The target is an endonuclease GajA/Old nuclease/RecF-like AAA domain-containing protein from Gammaproteobacteria, possibly a single domain of it: MRLIKARVQNYRSIIDTGEFEVENLKTILVGPNEAGKTAILQALQQLNPPAKAPKFNVLRDYPRSKYHKISRKEVDAENVEVVRGTFSLSDEEISNAPDRLKGKELKYIFYRKMNNGGGALDRRRSTP

The starting binder is a 126-residue nanobody: QVQLVESGGGLVQAGDSLRLSCAASGRTVSSYSMAWFRQAPGKEREFVAAILPGFEPEYYADSVRGRFTISKDNAKNTVNLRMNSLKSEDTAIYYCAAYYLLPPDPRFREEDADYWGQGTQVTVSS

Structure prediction before any mutation:
């Protein structure tokens, strides 16, 4: 499966990028904001981290501008979503789909939280 | 038709090693997260170990970490569980389960599995 879209939130200087196309990432990385570019790349790494990659950590990674919400118990900072990826599936992966998903256009969505928990959403692309 | 068939169970002595195998047909294990569960008599089925596709991260229940090793053989279309240093509390029916791609919860909820095997008995005598 191949990453085609992403969203980064609640990570260092990033409040919310919104959803963006990965093919546009080069344009996003060209510009004056080096800290924001680095933060995006570091968050994306946590969708498929190398074995030695450091994990997310609230003290280091949760946005400083929102820290007051933690002390006010307005947010559970450990449980916030940090990064989300939408993946296109290979023909082999599609042909192996379970019967409940046969005959449907498939997207696969994976996310990672500040506590390094993650999950998958098998999002169907058919829209009315 | 998708089938998961476990094998390699049996009666062993405490401290012995045993290797379980789960053979898949009708689908390739390369596109699935594969998991082992077990159920002791009179107890609820519990998670033992899992292996994810593409990321190859292995997950273990605390009770088996360091003793059990899960692996996947894409060429044979099997997932294996090597069990070392077996204890009497490891006595159970062991089940293979398959989750398409990455499961919705890395905790491997039973209700989210797409396919189940019929199980193989492991009995550890003292």
């Amino acid at each position: 499966m191949r990453l085609i879209k992403a969203r980064v939130q609640n990570y260092r200087s990033i409040i919310d990028t919104g959803e963006f196309e990965v093919e546009n990432l080069k344009t996003i990385l060209v510009g004056p904001n080096e800290a924001g570019k680095t933060a995006i790349l570091q968050a994306l790494q946590q969708l498929n981290p190398p074995a030695k990659a450091p994990k997310f950590n609230v003290l280091r990674d949760y946005p400083r501008s929102k820290y007051h919400k933690i002390s006010r118990k307005e947010v559970d900072a450990e449980n916030v979503e940090v990064v989300r990826g939408t993946f296109s599936l290979s023909d082999e992966e599609i042909s192996n789909a379970p019967d409940r998903l046969k005959g449907k256009e498939l997207k696969y969505i994976f996310y990672r939280k500040m506590n390094n928990g993650g999950g998958a959403l098998d999002r169907r692309r058919s829209t009315p | 038709q998708v089938q998961l068939v476990e094998s390699g169970g049996g009666l062993v002595q405490a401290g012995d090693s045993l290797r379980l195998s789960c053979a898949a047909s009708g689908r390739t294990v390369s596109s699935y997260s594969m998991a082992w569960f077990r159920q002791a008599p009179g107890k609820e089925r519990e998670f033992v170990a899992a292996i994810l596709p593409g990321f190859e991260p292995e997950y273990y229940a605390d009770s088996v970490r360091g003793r059990f090793t899960i692996s996947k053989d894409n060429a044979k279309n099997t997932v294996n569980l090597r069990m070392n240093s077996l204890k009497s509390e490891d006595t159970a029916i062991y089940y293979c389960a398959a989750y398409y791609l990455l499961p919705p919860d890395p905790r491997f909820r039973e209700e989210d599995a797409d396919y189940w095997g019929q199980g193989t008995q492991v009995t550890v005598s003292s």

The site combines a helical stretch of the target, around Glu93 to Leu101, with strands carrying Tyr108, Phe110 and Ala120. The nanobody's CDR1 meets target Asn96, CDR2 reaches target Leu47 and Asn48, and CDR3 spans the helical stretch and the strands. Numbering is sequential along each chain and follows no antibody scheme.

Binding has not been measured, and every structure and effect described here comes from a structure prediction model. Each step makes one or more replacements in the best design so far, called the parent.

Step 1, p.Leu101Gly/p.Tyr115Arg, ranks lower than the parent. Binder Leu101 normally rests against target Leu89, Glu93 and Tyr108, and binder Tyr115 against target Pro98. Glycine removes a hydrophobic side chain, while arginine puts a positive charge where a ring was. Either could be responsible, and the model cannot place the variant reliably enough to show new contacts.

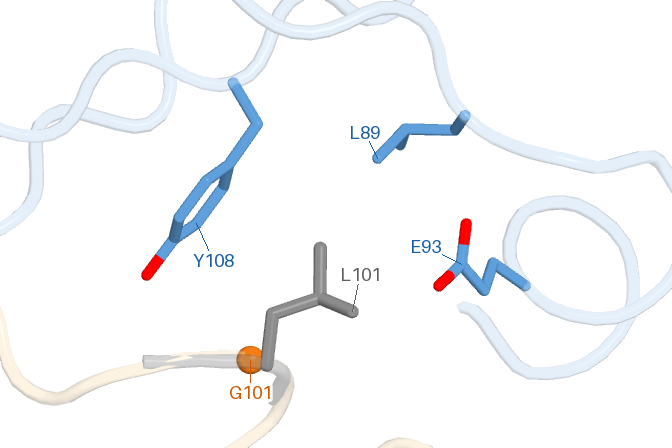
The p.Leu101Gly replacement is laid onto the parent's pose, with the old side chain in gray, the new residue in orange and target Leu89, Glu93 and Tyr108 in blue. Only one of the repeated predictions is pictured each time, with dashes for its possible hydrogen bonds; the text follows the consensus of the predictions, so the two can differ.

Step 2, p.Tyr100Gly/p.Asp114Gly, comes out far behind in the prediction. In the parent, binder Tyr100 hydrogen-bonds to the backbone of target Glu93 and nestles among target Asn96, Ala97, Pro98, Leu101 and Leu106. Binder Asp114 touches target Pro98 and forms a salt bridge with target Arg100. Glycines can supply none of these side-chain interactions and may also loosen the loop. No dependable pose emerges, and the cost cannot be divided between the replacements.

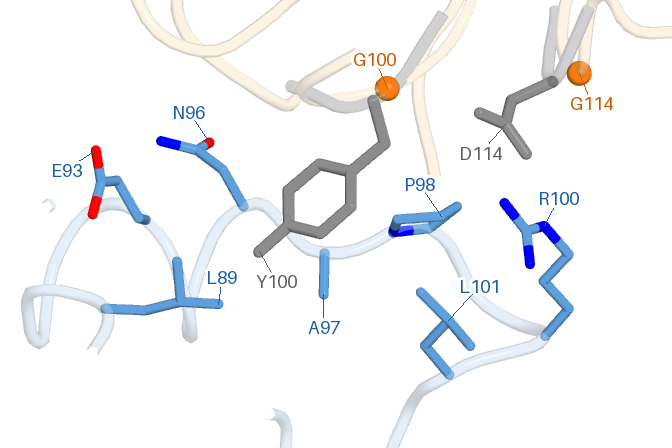
The p.Tyr100Gly/p.Asp114Gly variant is overlaid on the parent's pose near target Glu93, Asn96, Pro98, Arg100 and Leu101.

Step 3, p.Tyr115Asn, ranks about level with the parent and is not kept. The tyrosine's contact with target Pro98 disappears, and asparagine finds no lasting partner. The binder also shifts, and its Tyr32 stops packing against target Asn96. The ring at 115 thus seems dispensable, which casts suspicion on the lost leucine in step 1, although arginine could have had a cost of its own.

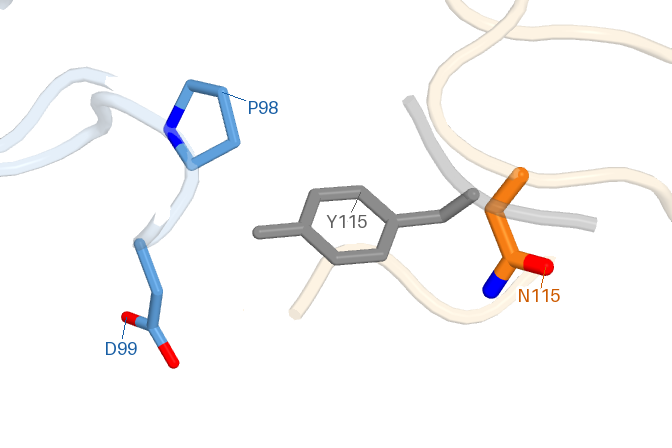
The p.Tyr115Asn replacement is shown beside target Pro98 and Asp99.

In step 4, p.Tyr100Glu makes the design much less likely to bind, by the model. A ring surrounded by target Ala97, Pro98, Leu101 and Leu106 gives way to a carboxylate, and the binder's placement becomes uncertain. Taking a charge out of water and into nonpolar surroundings is costly, which probably compounds the loss of packing. This single replacement shows that position 100 is sensitive even with binder Asp114 intact.

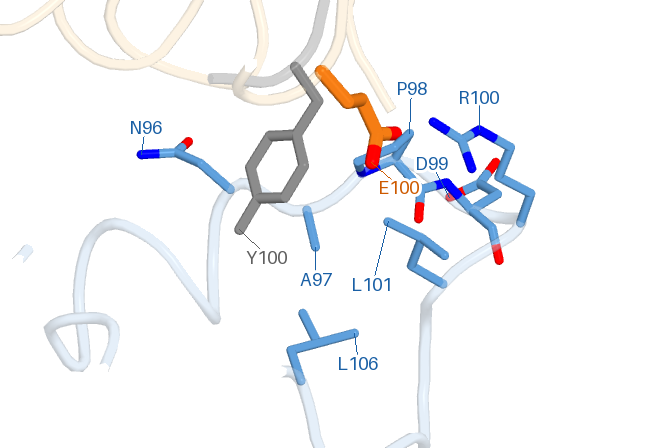
The p.Tyr100Glu variant is laid onto the parent's pose among target Ala97, Pro98, Leu101 and Leu106.

Step 5, p.Leu102Met, leaves the modelled interaction essentially unchanged. Methionine lies against target Tyr108, Phe110 and Ala120, just as leucine does. The two hydrophobic side chains are similar in size and apparently cover this strand surface equally well, so the starting design remains the parent.

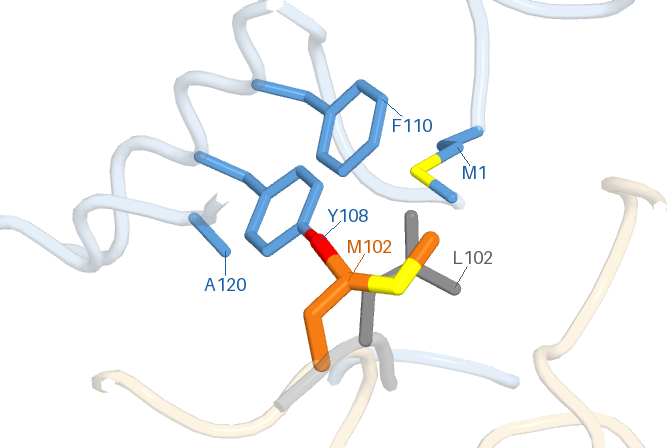
The p.Leu102Met replacement appears with target Tyr108, Phe110 and Ala120.

With p.Gly54Phe, in step 6, the modelled interaction gets stronger. The CDR2 glycine has no consistent contact, whereas phenylalanine reaches target Met1, Leu89, Glu93 and Tyr108. The pose adjusts: binder Leu102 gains contact with target Asp122, while binder Arg27 loses its salt bridge to target Asp99 and binder Tyr32 its packing against target Asn96. Covering a largely hydrophobic patch with a ring plausibly outweighs those losses. This variant becomes the parent.

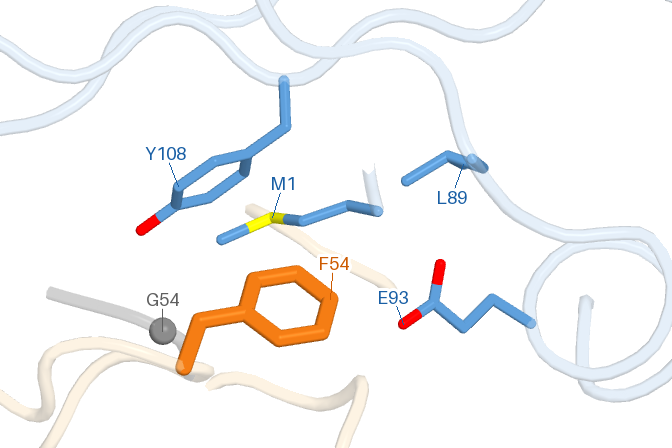
The p.Gly54Phe replacement is shown with target Met1, Leu89, Glu93 and Tyr108, the old binder laid onto the new pose.

Step 7, p.Asp112Trp, is expected neither to help nor to hurt. The CDR3 aspartate has no stable partner on the target. Tryptophan reaches Pro128, at the very end of the target chain, and the salt bridge between binder Arg27 and target Asp99 returns. These additions bring no clear benefit, perhaps because a chain end makes a mobile foothold, and the replacement is dropped.

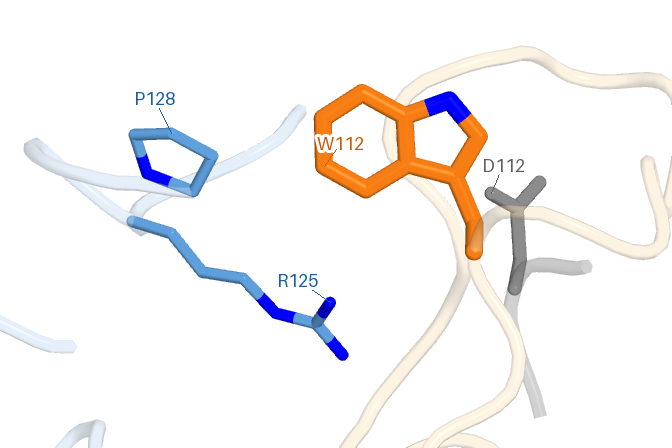
The p.Asp112Trp replacement is drawn near target Arg125 and Pro128.

Step 8, p.Pro57Met, roughly ties with the parent in the prediction. This CDR2 proline touches target Phe110, and methionine extends the contact to target Gly117 and Gly118. In CDR1, Arg27 gains a hydrogen bond to the backbone of target Ala97 and Tyr32 again leans on target Asn96, but binder Thr28 and Ser31 each lose a hydrogen bond to that asparagine. Gains and losses may cancel, and the parent stays.

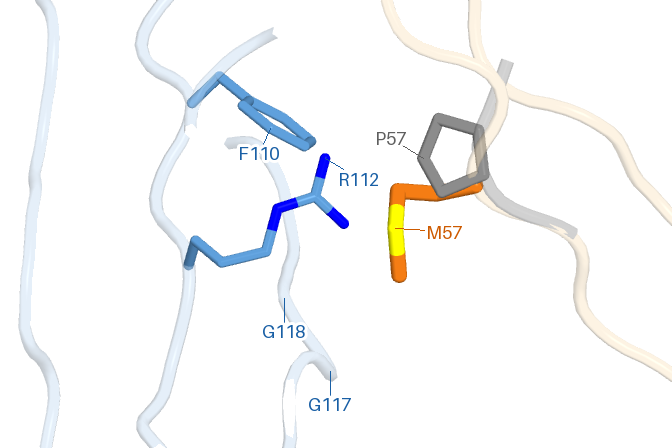
The p.Pro57Met replacement is shown with target Phe110, Arg112, Gly117 and Gly118.

Step 9, p.Pro57Asp/p.Leu102Pro, comes out ahead in the prediction. Binder Asp57 keeps the contact with target Phe110 and adds a salt bridge to target Arg112 and a hydrogen bond to the backbone of target Gly118. In CDR3, Pro102 still meets target Tyr108 and Ala120 but gives up the leucine's reach to Leu121 and Asp122. Binder Leu52 now touches target Phe110, and around target Asn96 the same trade occurs as in step 8.

Charge pairing is an attractive explanation, since methionine at 57 offers none and brings no gain. However, proline may also stiffen CDR3, and neither replacement is tested alone. Both are carried forward.

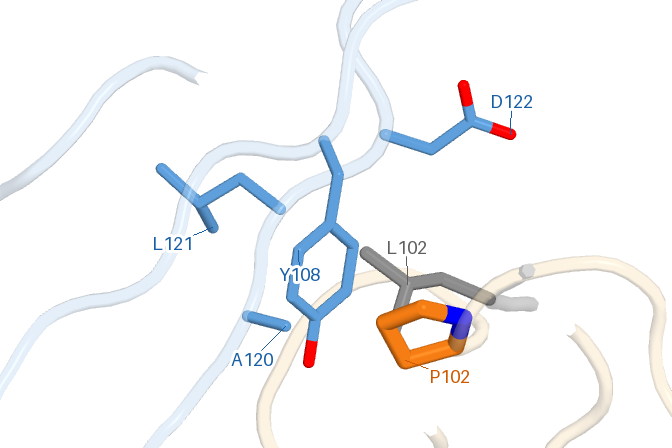
The p.Leu102Pro replacement appears beside target Tyr108, Ala120, Leu121 and Asp122.

In step 10, p.Tyr32Gln ranks far lower than the parent. The CDR1 tyrosine lies against target Asn96 and hydrogen-bonds to its backbone, whereas the glutamine variant yields no trustworthy pose. Glutamine can also donate a hydrogen bond, so the result suggests that the ring's bulk and rigidity matter here. Tyrosine stays.

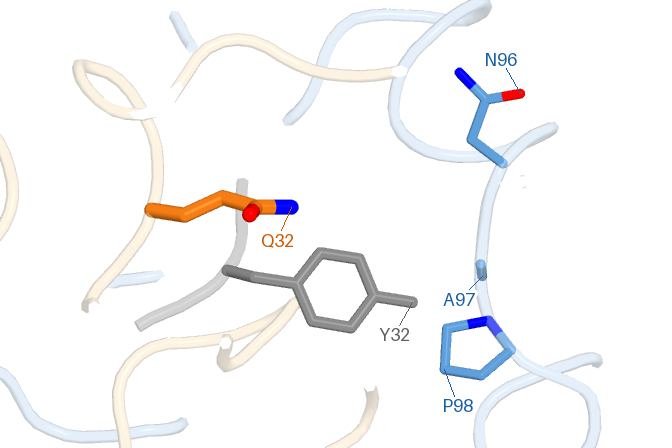
The p.Tyr32Gln replacement is drawn with target Asn96, Ala97 and Pro98.

Step 11, p.Thr28Ser/p.Pro103Asp/p.Pro104Thr, is expected to help. The parent's CDR3 prolines at 103 and 104 only graze target Ala120 and Arg125, respectively. Now binder Asp103 sits against target Asp122, and binder Thr104 nestles against target Ala120, hydrogen-bonding to its backbone through both main chain and side chain. In CDR1, Ser28 bonds to target Asn96 through backbone, in place of the threonine's side-chain bond.

Packing is redistributed too. Binder Tyr32 gains target Pro98 and binder Phe55 gains target Leu47, while binder Tyr100 leaves target Asn96 and binder Pro102 leaves target Tyr108 and Ala120. Proline lacks a backbone NH and restricts loop shape, so replacing it may let CDR3 pair with the target strand. The neighboring aspartates offer no obvious advantage, but no single replacement can be credited. All three enter the parent.

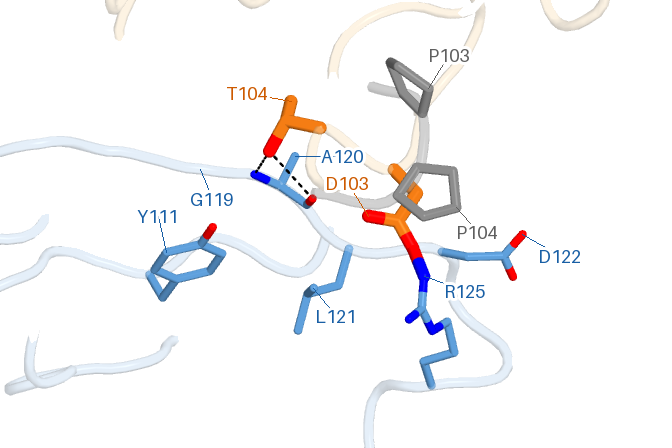
The p.Pro103Asp/p.Pro104Thr replacements are shown near target Ala120, Asp122 and Arg125, with the old binder laid onto the new pose.

After step 12, p.Tyr32Trp/p.Asp114Glu, the design is about as likely to bind as the parent, by the model. Binder Trp32 retains the bond to the backbone of target Asn96 and the contact with Pro98, though it no longer packs against the asparagine. Binder Glu114 preserves the contact with target Pro98 and the salt bridge to Arg100. Elsewhere, binder Leu101 reaches target Leu106 and binder Asp112 pairs with target Arg125, while binder Ser28 loses its bond. Both replacements seem to conserve the useful chemistry, but neither is kept.

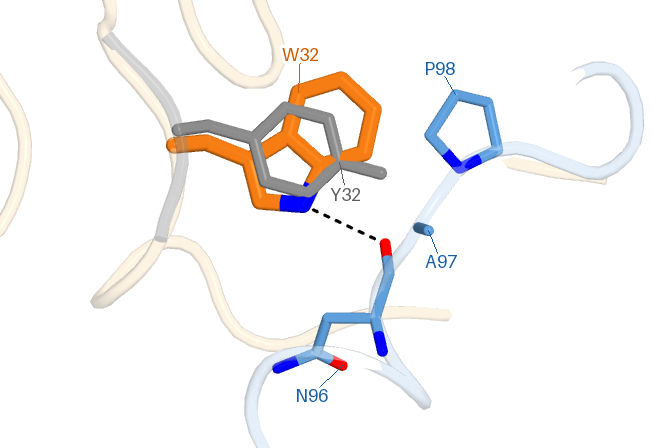
The p.Tyr32Trp replacement appears with target Asn96, Ala97 and Pro98.

Step 13, p.Tyr100Phe, makes little difference to the ranking. Removing the hydroxyl eliminates the hydrogen bond to the backbone of target Glu93, yet the ring stays among target Ala97, Pro98, Leu101 and Leu106 and also touches Leu89. Nonpolar packing therefore seems to be this position's main contribution. The parent keeps its tyrosine.

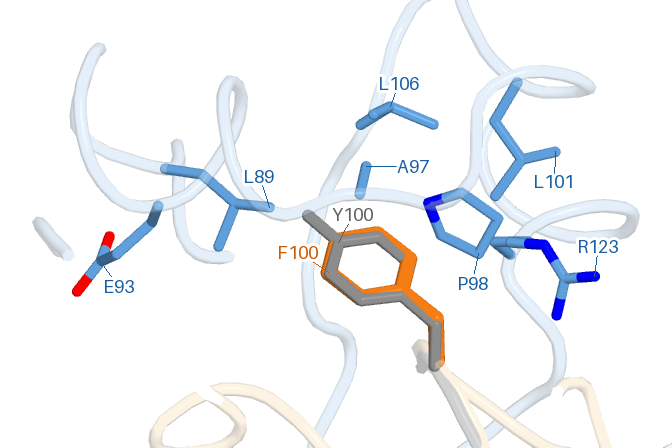
The p.Tyr100Phe replacement is shown among target Leu89, Glu93, Ala97, Pro98, Leu101 and Leu106.

With p.Tyr100Lys, in step 14, the modelled interaction gets much weaker. The ring that fills the space beside target Pro98, Leu101 and Leu106 is gone, and the model settles on no convincing arrangement. Taken with glutamate and phenylalanine, lysine suggests that this pocket accepts an aromatic ring and tolerates neither sign of charge.

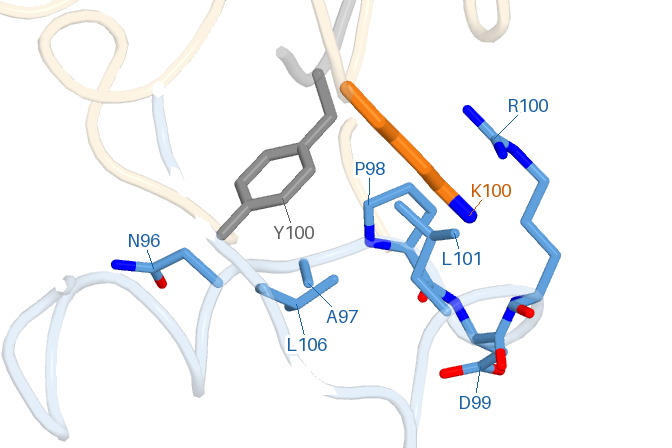
The p.Tyr100Lys variant is overlaid on the parent's pose with target Ala97, Pro98, Leu101 and Leu106.

Step 15, p.Ser28Glu/p.Leu101Phe/p.Tyr115Glu, comes out behind in the prediction. Binder Glu28 keeps the backbone hydrogen bond to target Asn96, and binder Arg27 and Ser31 gain bonds to the same residue. Binder Phe101 extends the leucine's contact with target Tyr108 to Leu89, Leu106 and Lys107, while binder Glu115 loses the tyrosine's faint touch on target Pro98. The contacts, mostly gains, do not explain the decline, and the replacements are discarded together.

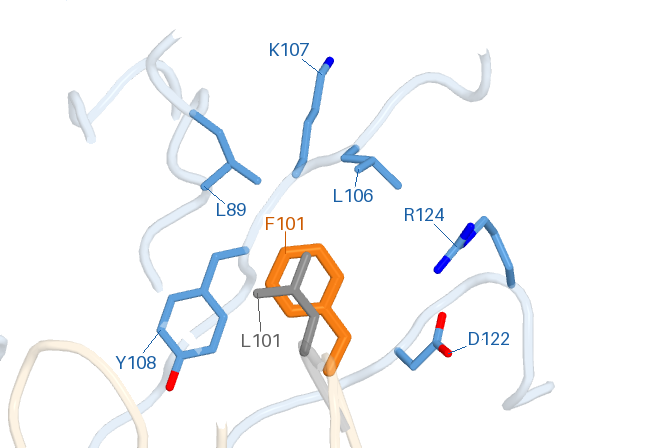
The p.Leu101Phe replacement is drawn with target Leu89, Leu106, Lys107 and Tyr108.

The best design overall comes from step 11 and ranks far higher than the start, with a confidently predicted interface. It carries p.Thr28Ser/p.Gly54Phe/p.Pro57Asp/p.Leu102Pro/p.Pro103Asp/p.Pro104Thr.

Its sequence is: QVQLVESGGGLVQAGDSLRLSCAASGRSVSSYSMAWFRQAPGKEREFVAAILPFFEDEYYADSVRGRFTISKDNAKNTVNLRMNSLKSEDTAIYYCAAYYLPDTDPRFREEDADYWGQGTQVTVSS

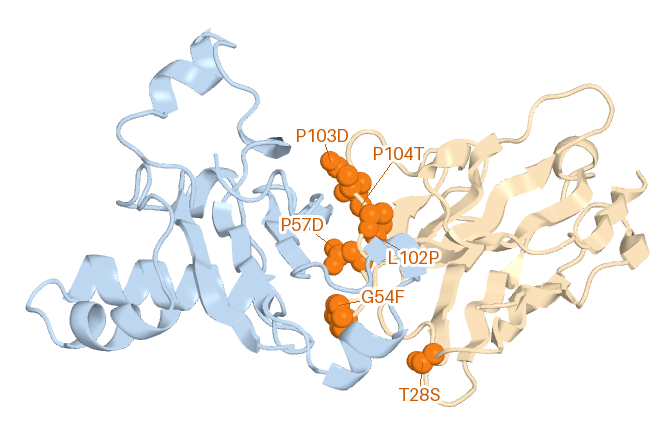
The whole final complex shows the target in pale blue and the binder in pale orange, with side chains that differ from the start as orange spheres.

Against this target, the predictions favor aromatic anchors on the binder: tyrosine or phenylalanine at 100 beside target Pro98, Leu101 and Leu106, a hydrogen-bonding ring at 32 beside target Asn96, and phenylalanine at 54 over target Met1, Leu89 and Tyr108. They also favor polar partners around these anchors, though the evidence comes from combined replacements: aspartate at 57 facing target Arg112, an acid at 114 facing target Arg100, and threonine at 104 pairing with the backbone of target Ala120.

The predictions argue against a charge at binder position 100 or glutamine at 32. Leucine is the safest choice at binder position 101, since both alternatives occur in combinations that rank lower. Extra contact alone, as with tryptophan at 112 or methionine at 57, is not expected to strengthen binding.